Nanobody replacements against a bacterial DUF503 protein

The target is a bacterial DUF503 domain-containing protein: MERTMEQGSMVAGLGLIVLHIDGCRSLKEKRAVVKAMIARLRNAFNASVAEVGLNDLHRSAHIGIALVGNDVSVVNARMDQMFNAADQMGQGRVIDTQMEIFTI

The starting binder is a nanobody, numbered sequentially along its chain: ELQLVESGGGLVQAGGSLTVSCAASSFRIRIGDMGWSRQAPGKERELVAYIHPNGSTKYEDTVKGRFTISRDNAKNTLYLQMNSLKPEDTAMYYCARIYSITLPYAYWGQGTQVTVSG

Predicted structure:
Amino acid sequence: MERTMEQGSMVAGLGLIVLHIDGCRSLKEKRAVVKAMIARLRNAFNASVAEVGLNDLHRSAHIGIALVGNDVSVVNARMDQMFNAADQMGQGRVIDTQMEIFTI
Amino acid sequence: ELQLVESGGGLVQAGGSLTVSCAASSFRIRIGDMGWSRQAPGKERELVAYIHPNGSTKYEDTVKGRFTISRDNAKNTLYLQMNSLKPEDTAMYYCARIYSITLPYAYWGQGTQVTVSG
């Protein structure tokens, strides 16, 4: 089933960033990279950002983003801006992004 | 704002080959799911090829073995190489930014027409 981009009066966006952290040797090093990324994304976009997932390998991290708004196109654009910013920050290497849009 | 601009469509003889391309701006295609869709007159739009950020690909059964999706991340450009073209491949071809494969929301370009004669 495919949702239309015109449905609903409240829009929520969930984003996922998958990071690979080259040369990372410990959970402590991983946490530092992830914390820096989260802080920078929060500061730049004033968005809800957190580490997610439970498979905490030293070289891999998942970062979740939540946005709310009233326009699907605006939420999409903002999420893509956050993905681009994460890829440019040099805090690990972005290897995948996913986004889901919900109307409520 | 995301922009997807397709080019390279045209008229080609059955059995021939054609490559269409899609220049993307305001989004780095390396980190997102991308694809090609097509819409023939009177038909629903259908996704025919897909590429994941890790490089893996999937194809609609009717084009598998004939079509190849690829990308040049440095040029931020997506490609569809179409070989052994058939009249039923005649359609408007759209570049797509695919946001979720479980709830497939996509952003589409303006399209480029591919017409296969004979």
């Amino acid at each position: 089933m495919e949702r239309t981009m015109e449905q609903g009066s409240m829009v929520a966006g969930l984003g996922l960033i998958v990071l690979h952290i080259d040369g990372c040797r410990s959970l402590k090093e991983k946490r530092a990279v992830v914390k820096a990324m989260i802080a920078r994304l929060r500061n730049a976009f004033n968005a809800s950002v957190a580490e997610v997932g439970l498979n905490d390998l030293h070289r891999s991290a998942h970062i979740g983003i939540a946005l709310v708004g009233n326009d699907v196109s605006v939420v999409n654009a903002r999420m893509d801006q956050m993905f681009n910013a994460a890829d440019q920050m040099g805090q690990g290497r972005v290897i995948d992004t996913q986004m889901e849009i919900f109307t409520i | 704002e995301l922009q997807l601009v397709e080019s390279g469509g045209g008229l080609v003889q059955a059995g021939g080959s054609l490559t269409v391309s899609c220049a993307a701006s305001s989004f780095r295609i390396r980190i997102g799911d991308m694809g090609w869709s097509r819409q023939a007159p009177g038909k629903e739009r259908e996704l025919v090829a897909y590429i994941h950020p890790n490089g893996s690909t999937k194809y609609e059964d009717t084009v598998k073995g004939r079509f190849t999706i690829s990308r040049d991340n440095a040029k931020n450009t997506l490609y569809l190489q179409m070989n052994s073209l058939k009249p039923e491949d005649t359609a408007m071809y759209y570049c797509a930014r695919i946001y979720s494969i479980t709830l497939p929301y996509a952003y589409w370009g303006q399209g480029t027409q591919v017409t296969v004669s004979g």

All structures and binding changes here are computed predictions, not laboratory measurements.

Problem: The first design makes the replacement H52T in the starting binder, our initial reference. Binder H52, in CDR2, rests against target D96 and hydrogen-bonds to it. Is H52T worth keeping?

Solution: Not especially; predicted binding barely changes, and the reference stays. T52 has no steady target contact, which suggests that the histidine's bond contributes little.

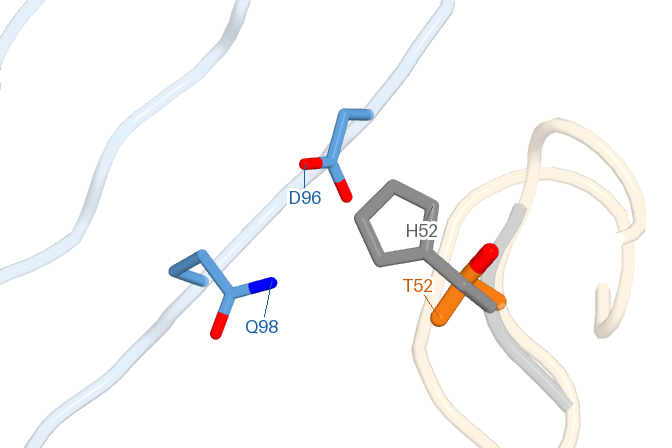
H52T near target D96 and Q98, with the old side chain gray, the new one orange and target residues blue. Dashes in these pictures mark polar contacts in a single prediction; the text goes by what most predictions agree on, which may be fewer bonds.

Problem: In CDR1, binder R28 forms a salt bridge with target D87, touches Q88 and bonds through its backbone to N84. Binder I31 lies against target F83, D87, V94 and T97. Does R28H/I31D gain or lose affinity?

Solution: It loses predicted affinity, and no reliable pose emerges. Placing a charge beside hydrophobic F83 and V94 is a plausible cause, though the two replacements are not separated.

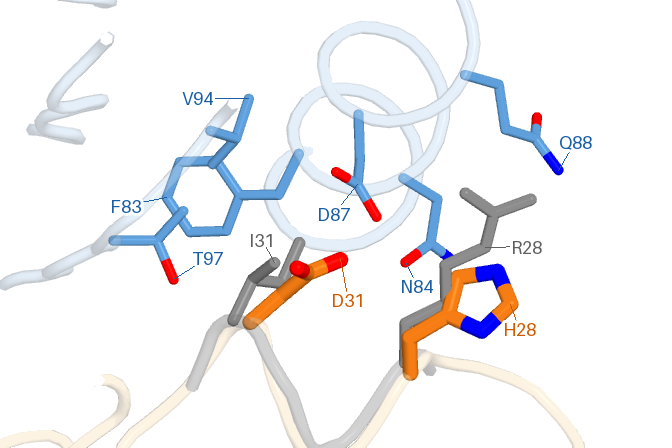
R28H/I31D laid onto the reference pose, with target F83, D87 and V94.

Problem: Binder R28 pairs with target D87, while in CDR3, R97 forms a salt bridge with target D80 and Y105 leans on target R3. Would R28T/R97M/Y105Q strengthen binding?

Solution: No, binding is predicted to weaken. The new contacts are uncertain, but neither threonine nor methionine can supply the positive charge those aspartates paired with.

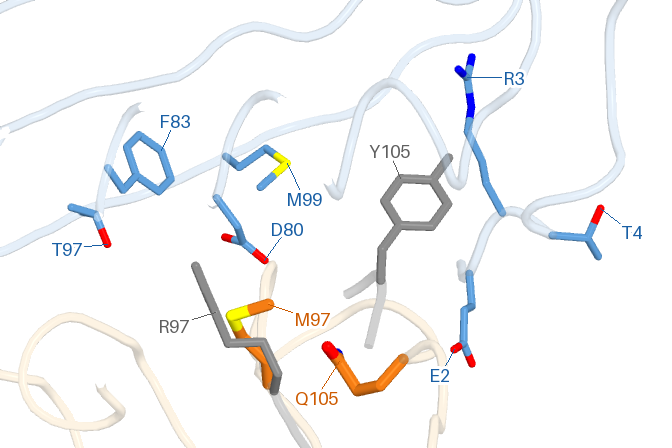
R97M and Y105Q laid onto the reference pose, with target R3, D80 and F83.

Problem: R28S/T57I/Y105N also replaces the arginine at target D87 and the tyrosine at target R3, along with binder T57, which has no steady contact. Would it bind any differently from the reference?

Solution: Yes, far more strongly in the prediction, and it becomes the reference. Binder S28 keeps the backbone bond to target N84, N105 hydrogen-bonds to target N76, and I57 stays out of contact. Binder Y99 now presses against target D80, and binder D33 no longer sits near the like charge of target D96, although S26 loses its bond to target N84 and I31 its packing against target T97. Smaller polar side chains may let the loops settle better, but no single replacement can take the credit.

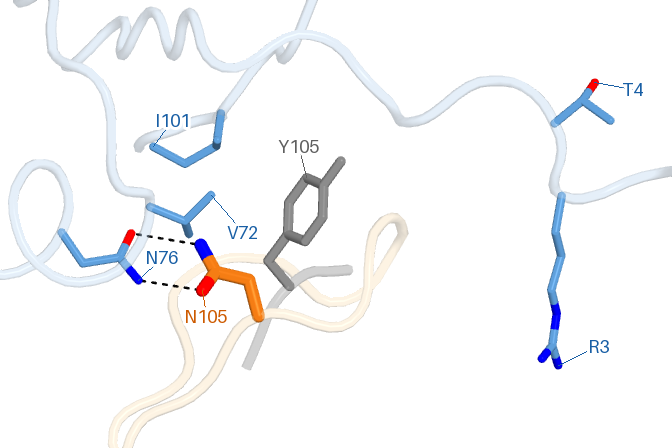
Y105N with target R3, V72, N76 and I101.

Problem: R97F puts an aromatic ring where the binder has its salt bridge to target D80. Would that make binding worse or better?

Solution: Far worse, as modelled, with no dependable pose. This lone replacement suggests that the charge pair matters and that hydrophobic bulk cannot stand in for it.

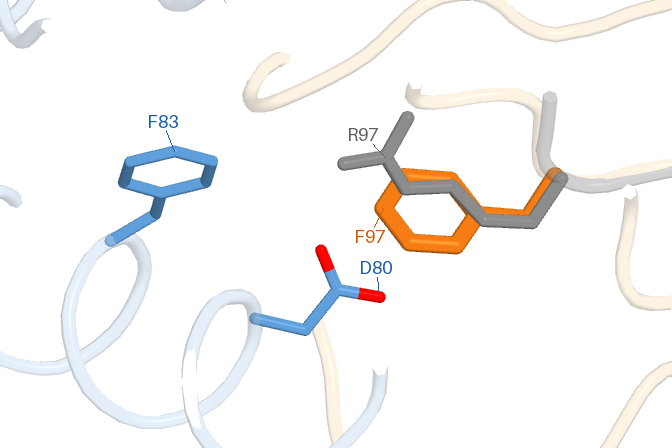
R97F laid onto the reference pose, with target D80 and F83.

Problem: Binder F27 rests on target D80, and binder I31 on target F83, D87 and V94. Is F27R/I31F worth adopting?

Solution: No, predicted binding declines. R27 gains a salt bridge to target D80 and a hydrogen bond to N76, while F31 also reaches target N84 and T97. However, the pose shifts and binder Y99 loses its hold on D80, so the new contacts may cost more than they return.

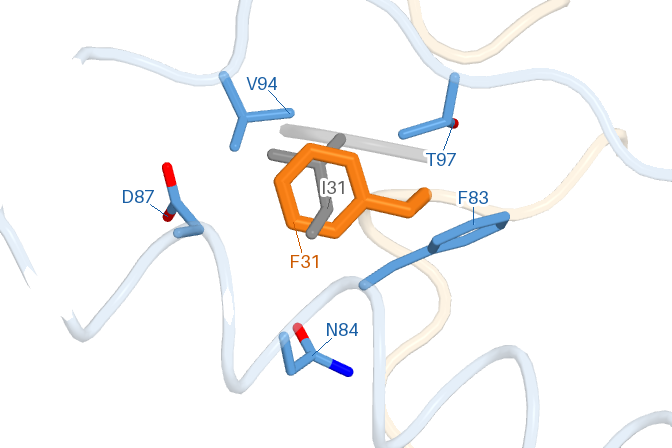
I31F among target F83, N84, D87, V94 and T97.

Problem: Binder P53 only grazes target I95, D96 and T97. Does P53W gain or lose affinity?

Solution: It loses a great deal of predicted affinity, and its placement is uncertain. Tryptophan may crowd this target strand, or CDR2 may need proline's rigidity.

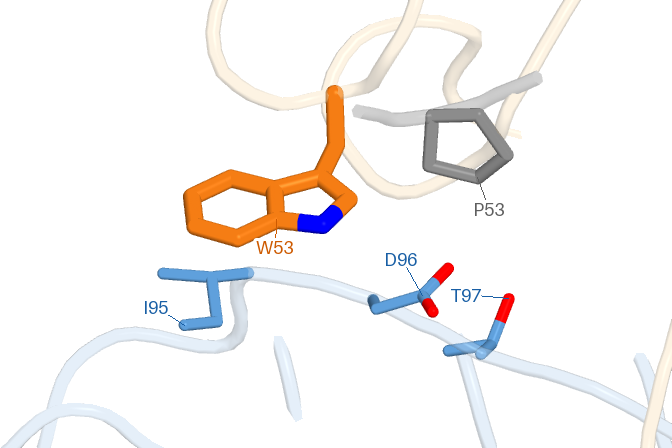
P53W beside target I95, D96 and T97.

Problem: Binder S28 bonds to target N84 through its backbone. If the binder carried S28L, would binding get stronger?

Solution: No, it is expected to weaken. L28 keeps that bond and adds contact with target D87, and binder S26 regains its bond to N84. These contacts do not explain the decline.

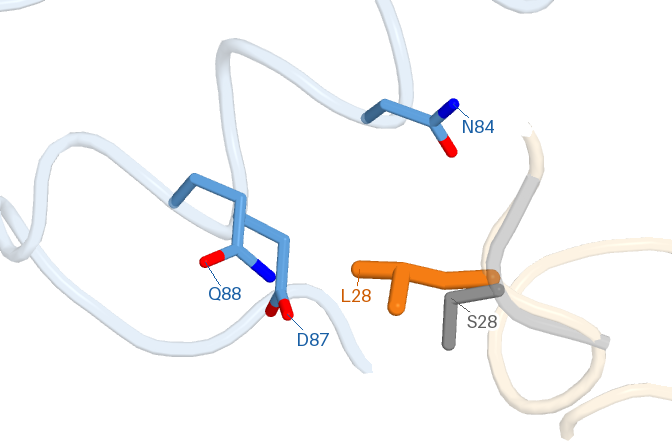
S28L near target N84, D87 and Q88.

Problem: P53G/A106L replaces the proline that brushes target I95 to T97 and a CDR3 alanine with no steady contact. Would binding differ from the reference?

Solution: Yes, it is computed to be far weaker, with no trustworthy pose. Since both glycine and tryptophan at 53 accompany large losses, proline may be shaping the loop, though A106L could contribute.

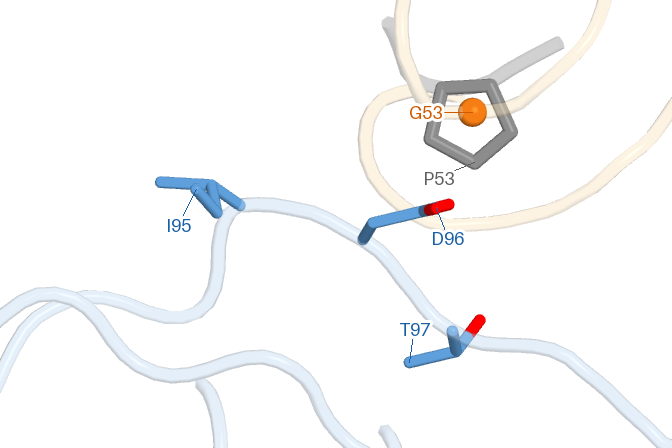
P53G beside target I95, D96 and T97.

Problem: Binder F27 and R97 both meet target D80, and binder S100 hydrogen-bonds to target E100. Would F27R/R97V/S100K make binding worse or better?

Solution: Far worse by prediction, and the contacts are unresolved. New positive charges near acidic residues apparently cannot make up for losing R97, and may do harm themselves.

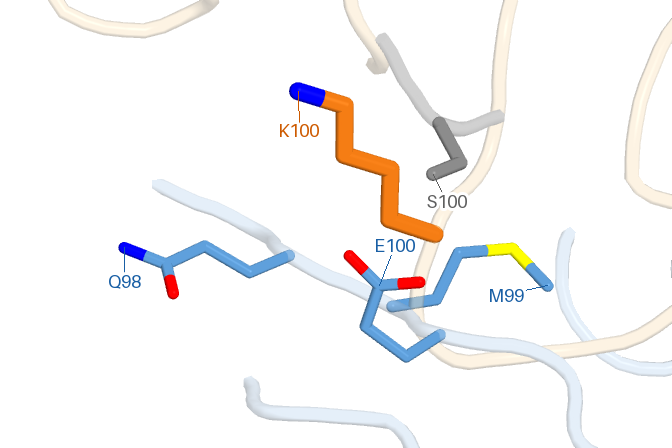
S100K laid onto the reference pose, with target Q98, M99 and E100.

Problem: Binder I31 sits against target F83 and V94, H52 skims target D96 and T97, and T102 hydrogen-bonds to target E100. Is I31N/H52F/T102K worth keeping?

Solution: No, modelled binding declines sharply, leaving no clear pose. As with aspartate, a polar residue at 31 probably suits the hydrophobic patch poorly, but the other replacements may share the blame.

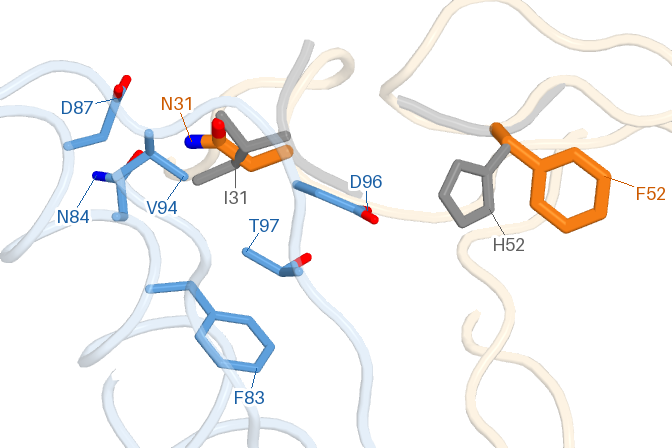
I31N and H52F laid onto the reference pose, with target F83, V94, D96 and T97.

Problem: Binder R97 pairs with target D80, while binder Y99 hydrogen-bonds to D80 and lies along target N76 and M99. Does R97I/Y99R gain or lose affinity?

Solution: It loses heavily in predicted affinity and cannot be placed reliably. An arginine two positions along seems unable to replace both the original salt bridge and the tyrosine ring.

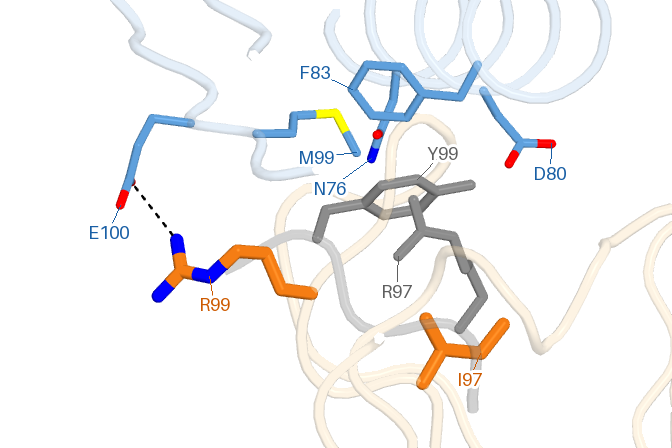
R97I/Y99R with target N76, D80, F83 and M99.

Problem: Binder D33 has no steady contact, and binder H52 only lightly meets target D96 and T97. Would D33L/H52N strengthen binding?

Solution: Yes, predicted binding gets stronger, and this design becomes the reference. Neither new residue steadily touches the target, though binder S26 recovers its backbone bond to target N84. Removing a negative charge from the neighborhood of D96 may help, but the contacts give no clear explanation.

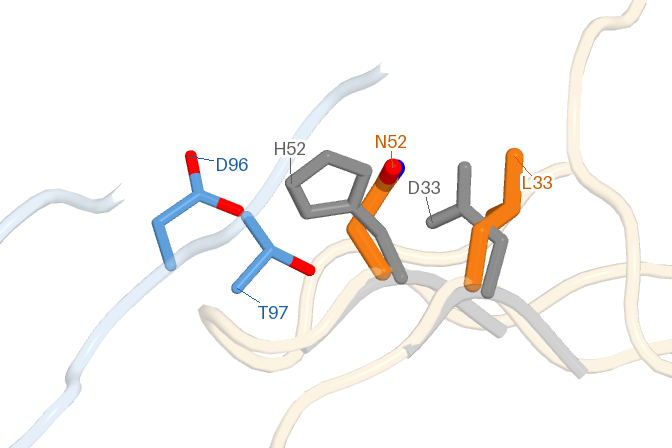
D33L/H52N near target D96 and T97.

Problem: Binder I31 still nestles against target F83, D87 and V94, with a backbone bond to T97. Would I31Y bind any differently from the reference?

Solution: Yes, far more weakly as computed, with no settled pose. Tyrosine is probably too large for the space that isoleucine fills.

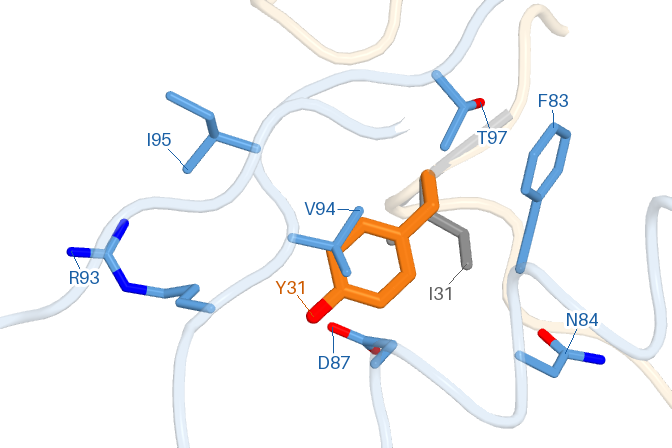
I31Y laid onto the reference pose, with target F83, D87, V94 and T97.

Problem: Binder R30 forms a salt bridge with target D87 and bonds to the backbone of target V94, both of which binder I31 also touches. Would R30H/I31W make binding worse or better?

Solution: Far worse, in the prediction. H30 has no steady contact, while W31 spreads to target D80 and T97 and hydrogen-bonds to N84. The pose shifts, taking binder F27 off D80 and breaking the bonds from binder S26 and S28 to N84. The lost charge pair and the added bulk may both count.

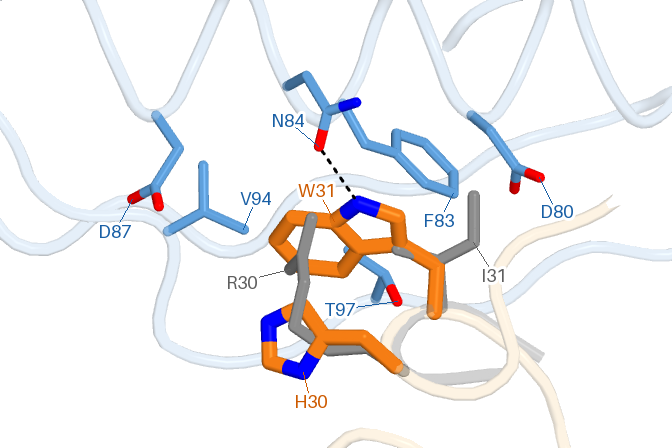
R30H/I31W with the old binder laid onto the new pose, near target D80, F83, D87 and V94.

Problem: Binder S26 bonds through its backbone to target N84, and binder R30 and R97 pair with target D87 and D80, respectively. Is S26M/R30G/R97G worth adopting?

Solution: No, predicted binding falls steeply, and the pose is uncertain. The glycines remove both salt bridges and may also loosen the loops.

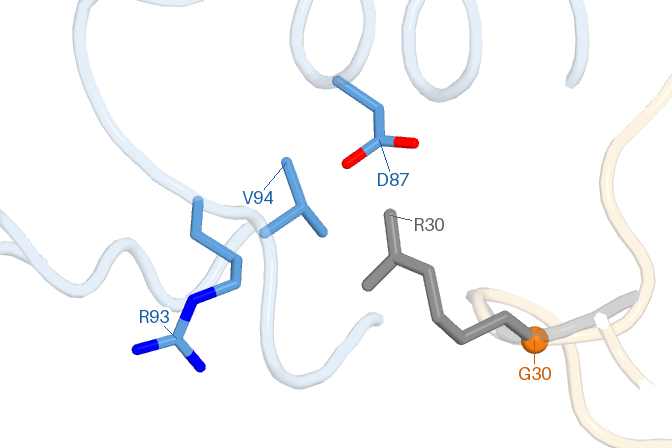
R30G laid onto the reference pose, with target D87, R93 and V94.

Problem: Binder F27 and Y99 both lie against target D80, and Y99 also covers target N76 and M99. Does F27N/Y99G gain or lose affinity?

Solution: It loses much of its modelled affinity, and no convincing pose remains. Stripping both rings probably removes important packing around D80, though their separate shares are unknown.

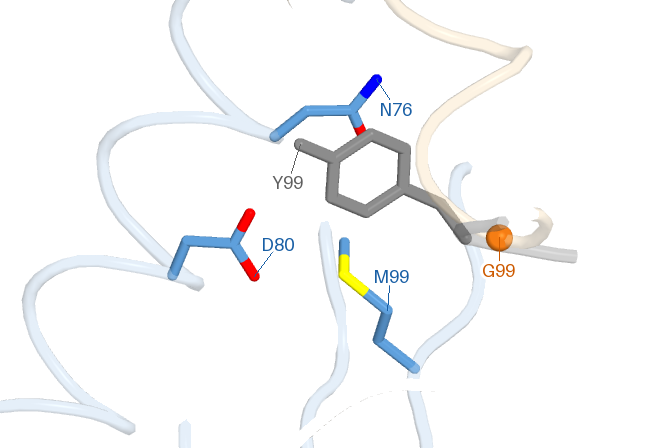
Y99G laid onto the reference pose, with target N76, D80 and M99.

Problem: Binder N105 hydrogen-bonds to target N76. Would N105Y, which restores the starting residue, strengthen binding?

Solution: No, it is predicted to weaken. Y105 trades that bond for contact with target V72 and I101, suggesting that a polar link to N76 is worth more here than hydrophobic packing.

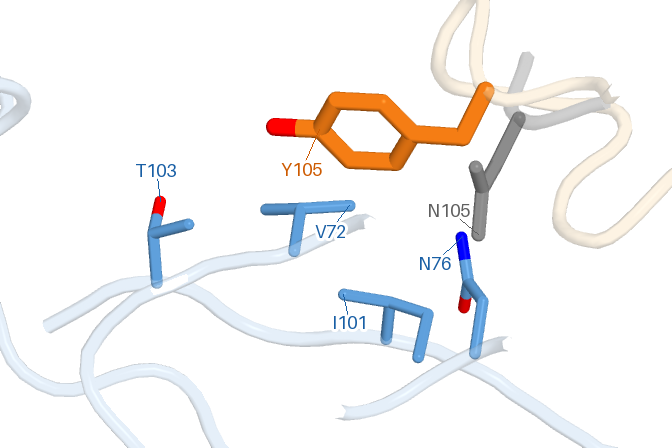
N105Y with target V72, N76, I101 and T103.

Problem: N105S shortens the same binder side chain that bonds to target N76. Would it bind any differently from the reference?

Solution: Yes, more strongly as modelled, and it becomes the reference. S105 keeps the hydrogen bond to N76, although binder S28 loses its backbone bond to target N84. Serine may make the same link with less crowding.

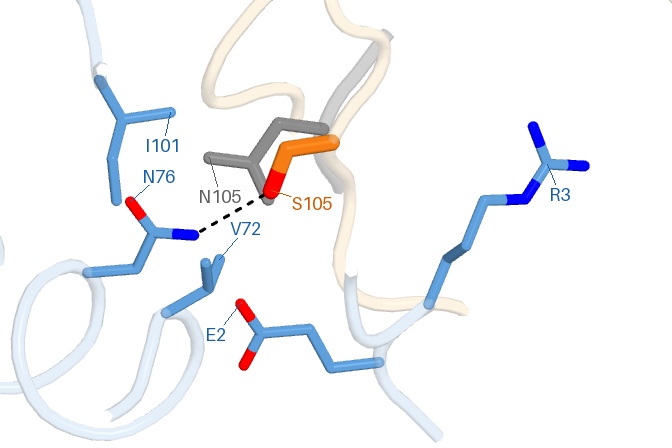
N105S with target R3, V72, N76 and I101.

The best design overall carries R28S/D33L/H52N/T57I/Y105S and is predicted to bind far better than the start, with a confidently modelled interface: ELQLVESGGGLVQAGGSLTVSCAASSFSIRIGLMGWSRQAPGKERELVAYINPNGSIKYEDTVKGRFTISRDNAKNTLYLQMNSLKPEDTAMYYCARIYSITLPSAYWGQGTQVTVSG

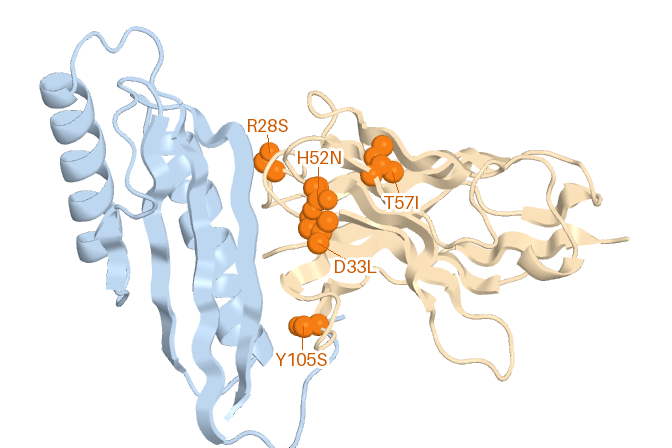
The final complex, with the target pale blue, the binder pale orange and side chains that differ from the start as orange spheres.

The predictions favor a binder that meets the target's helical aspartates with arginines, R97 at D80 and R30 at D87, with the clearer evidence for R97. They favor aromatic binder residues F27 and Y99 around D80, a compact hydrophobic I31 against target F83 and V94, and a small hydrogen-bonding residue at binder position 105 for target N76. Serine does better than leucine at binder position 28, and proline is preferred at 53, beside target D96 and T97. Binder S26 and S100 add hydrogen bonds to target N84 and E100, while binder L33, N52 and I57 are supported only in combination.

The predictions disfavor removing R97, putting polar or aromatic residues at 31, stripping the rings at 27 and 99 together, and adding bulk at 53 or 105. Extra contacts alone do not ensure better predicted binding, especially when the pose shifts to make them.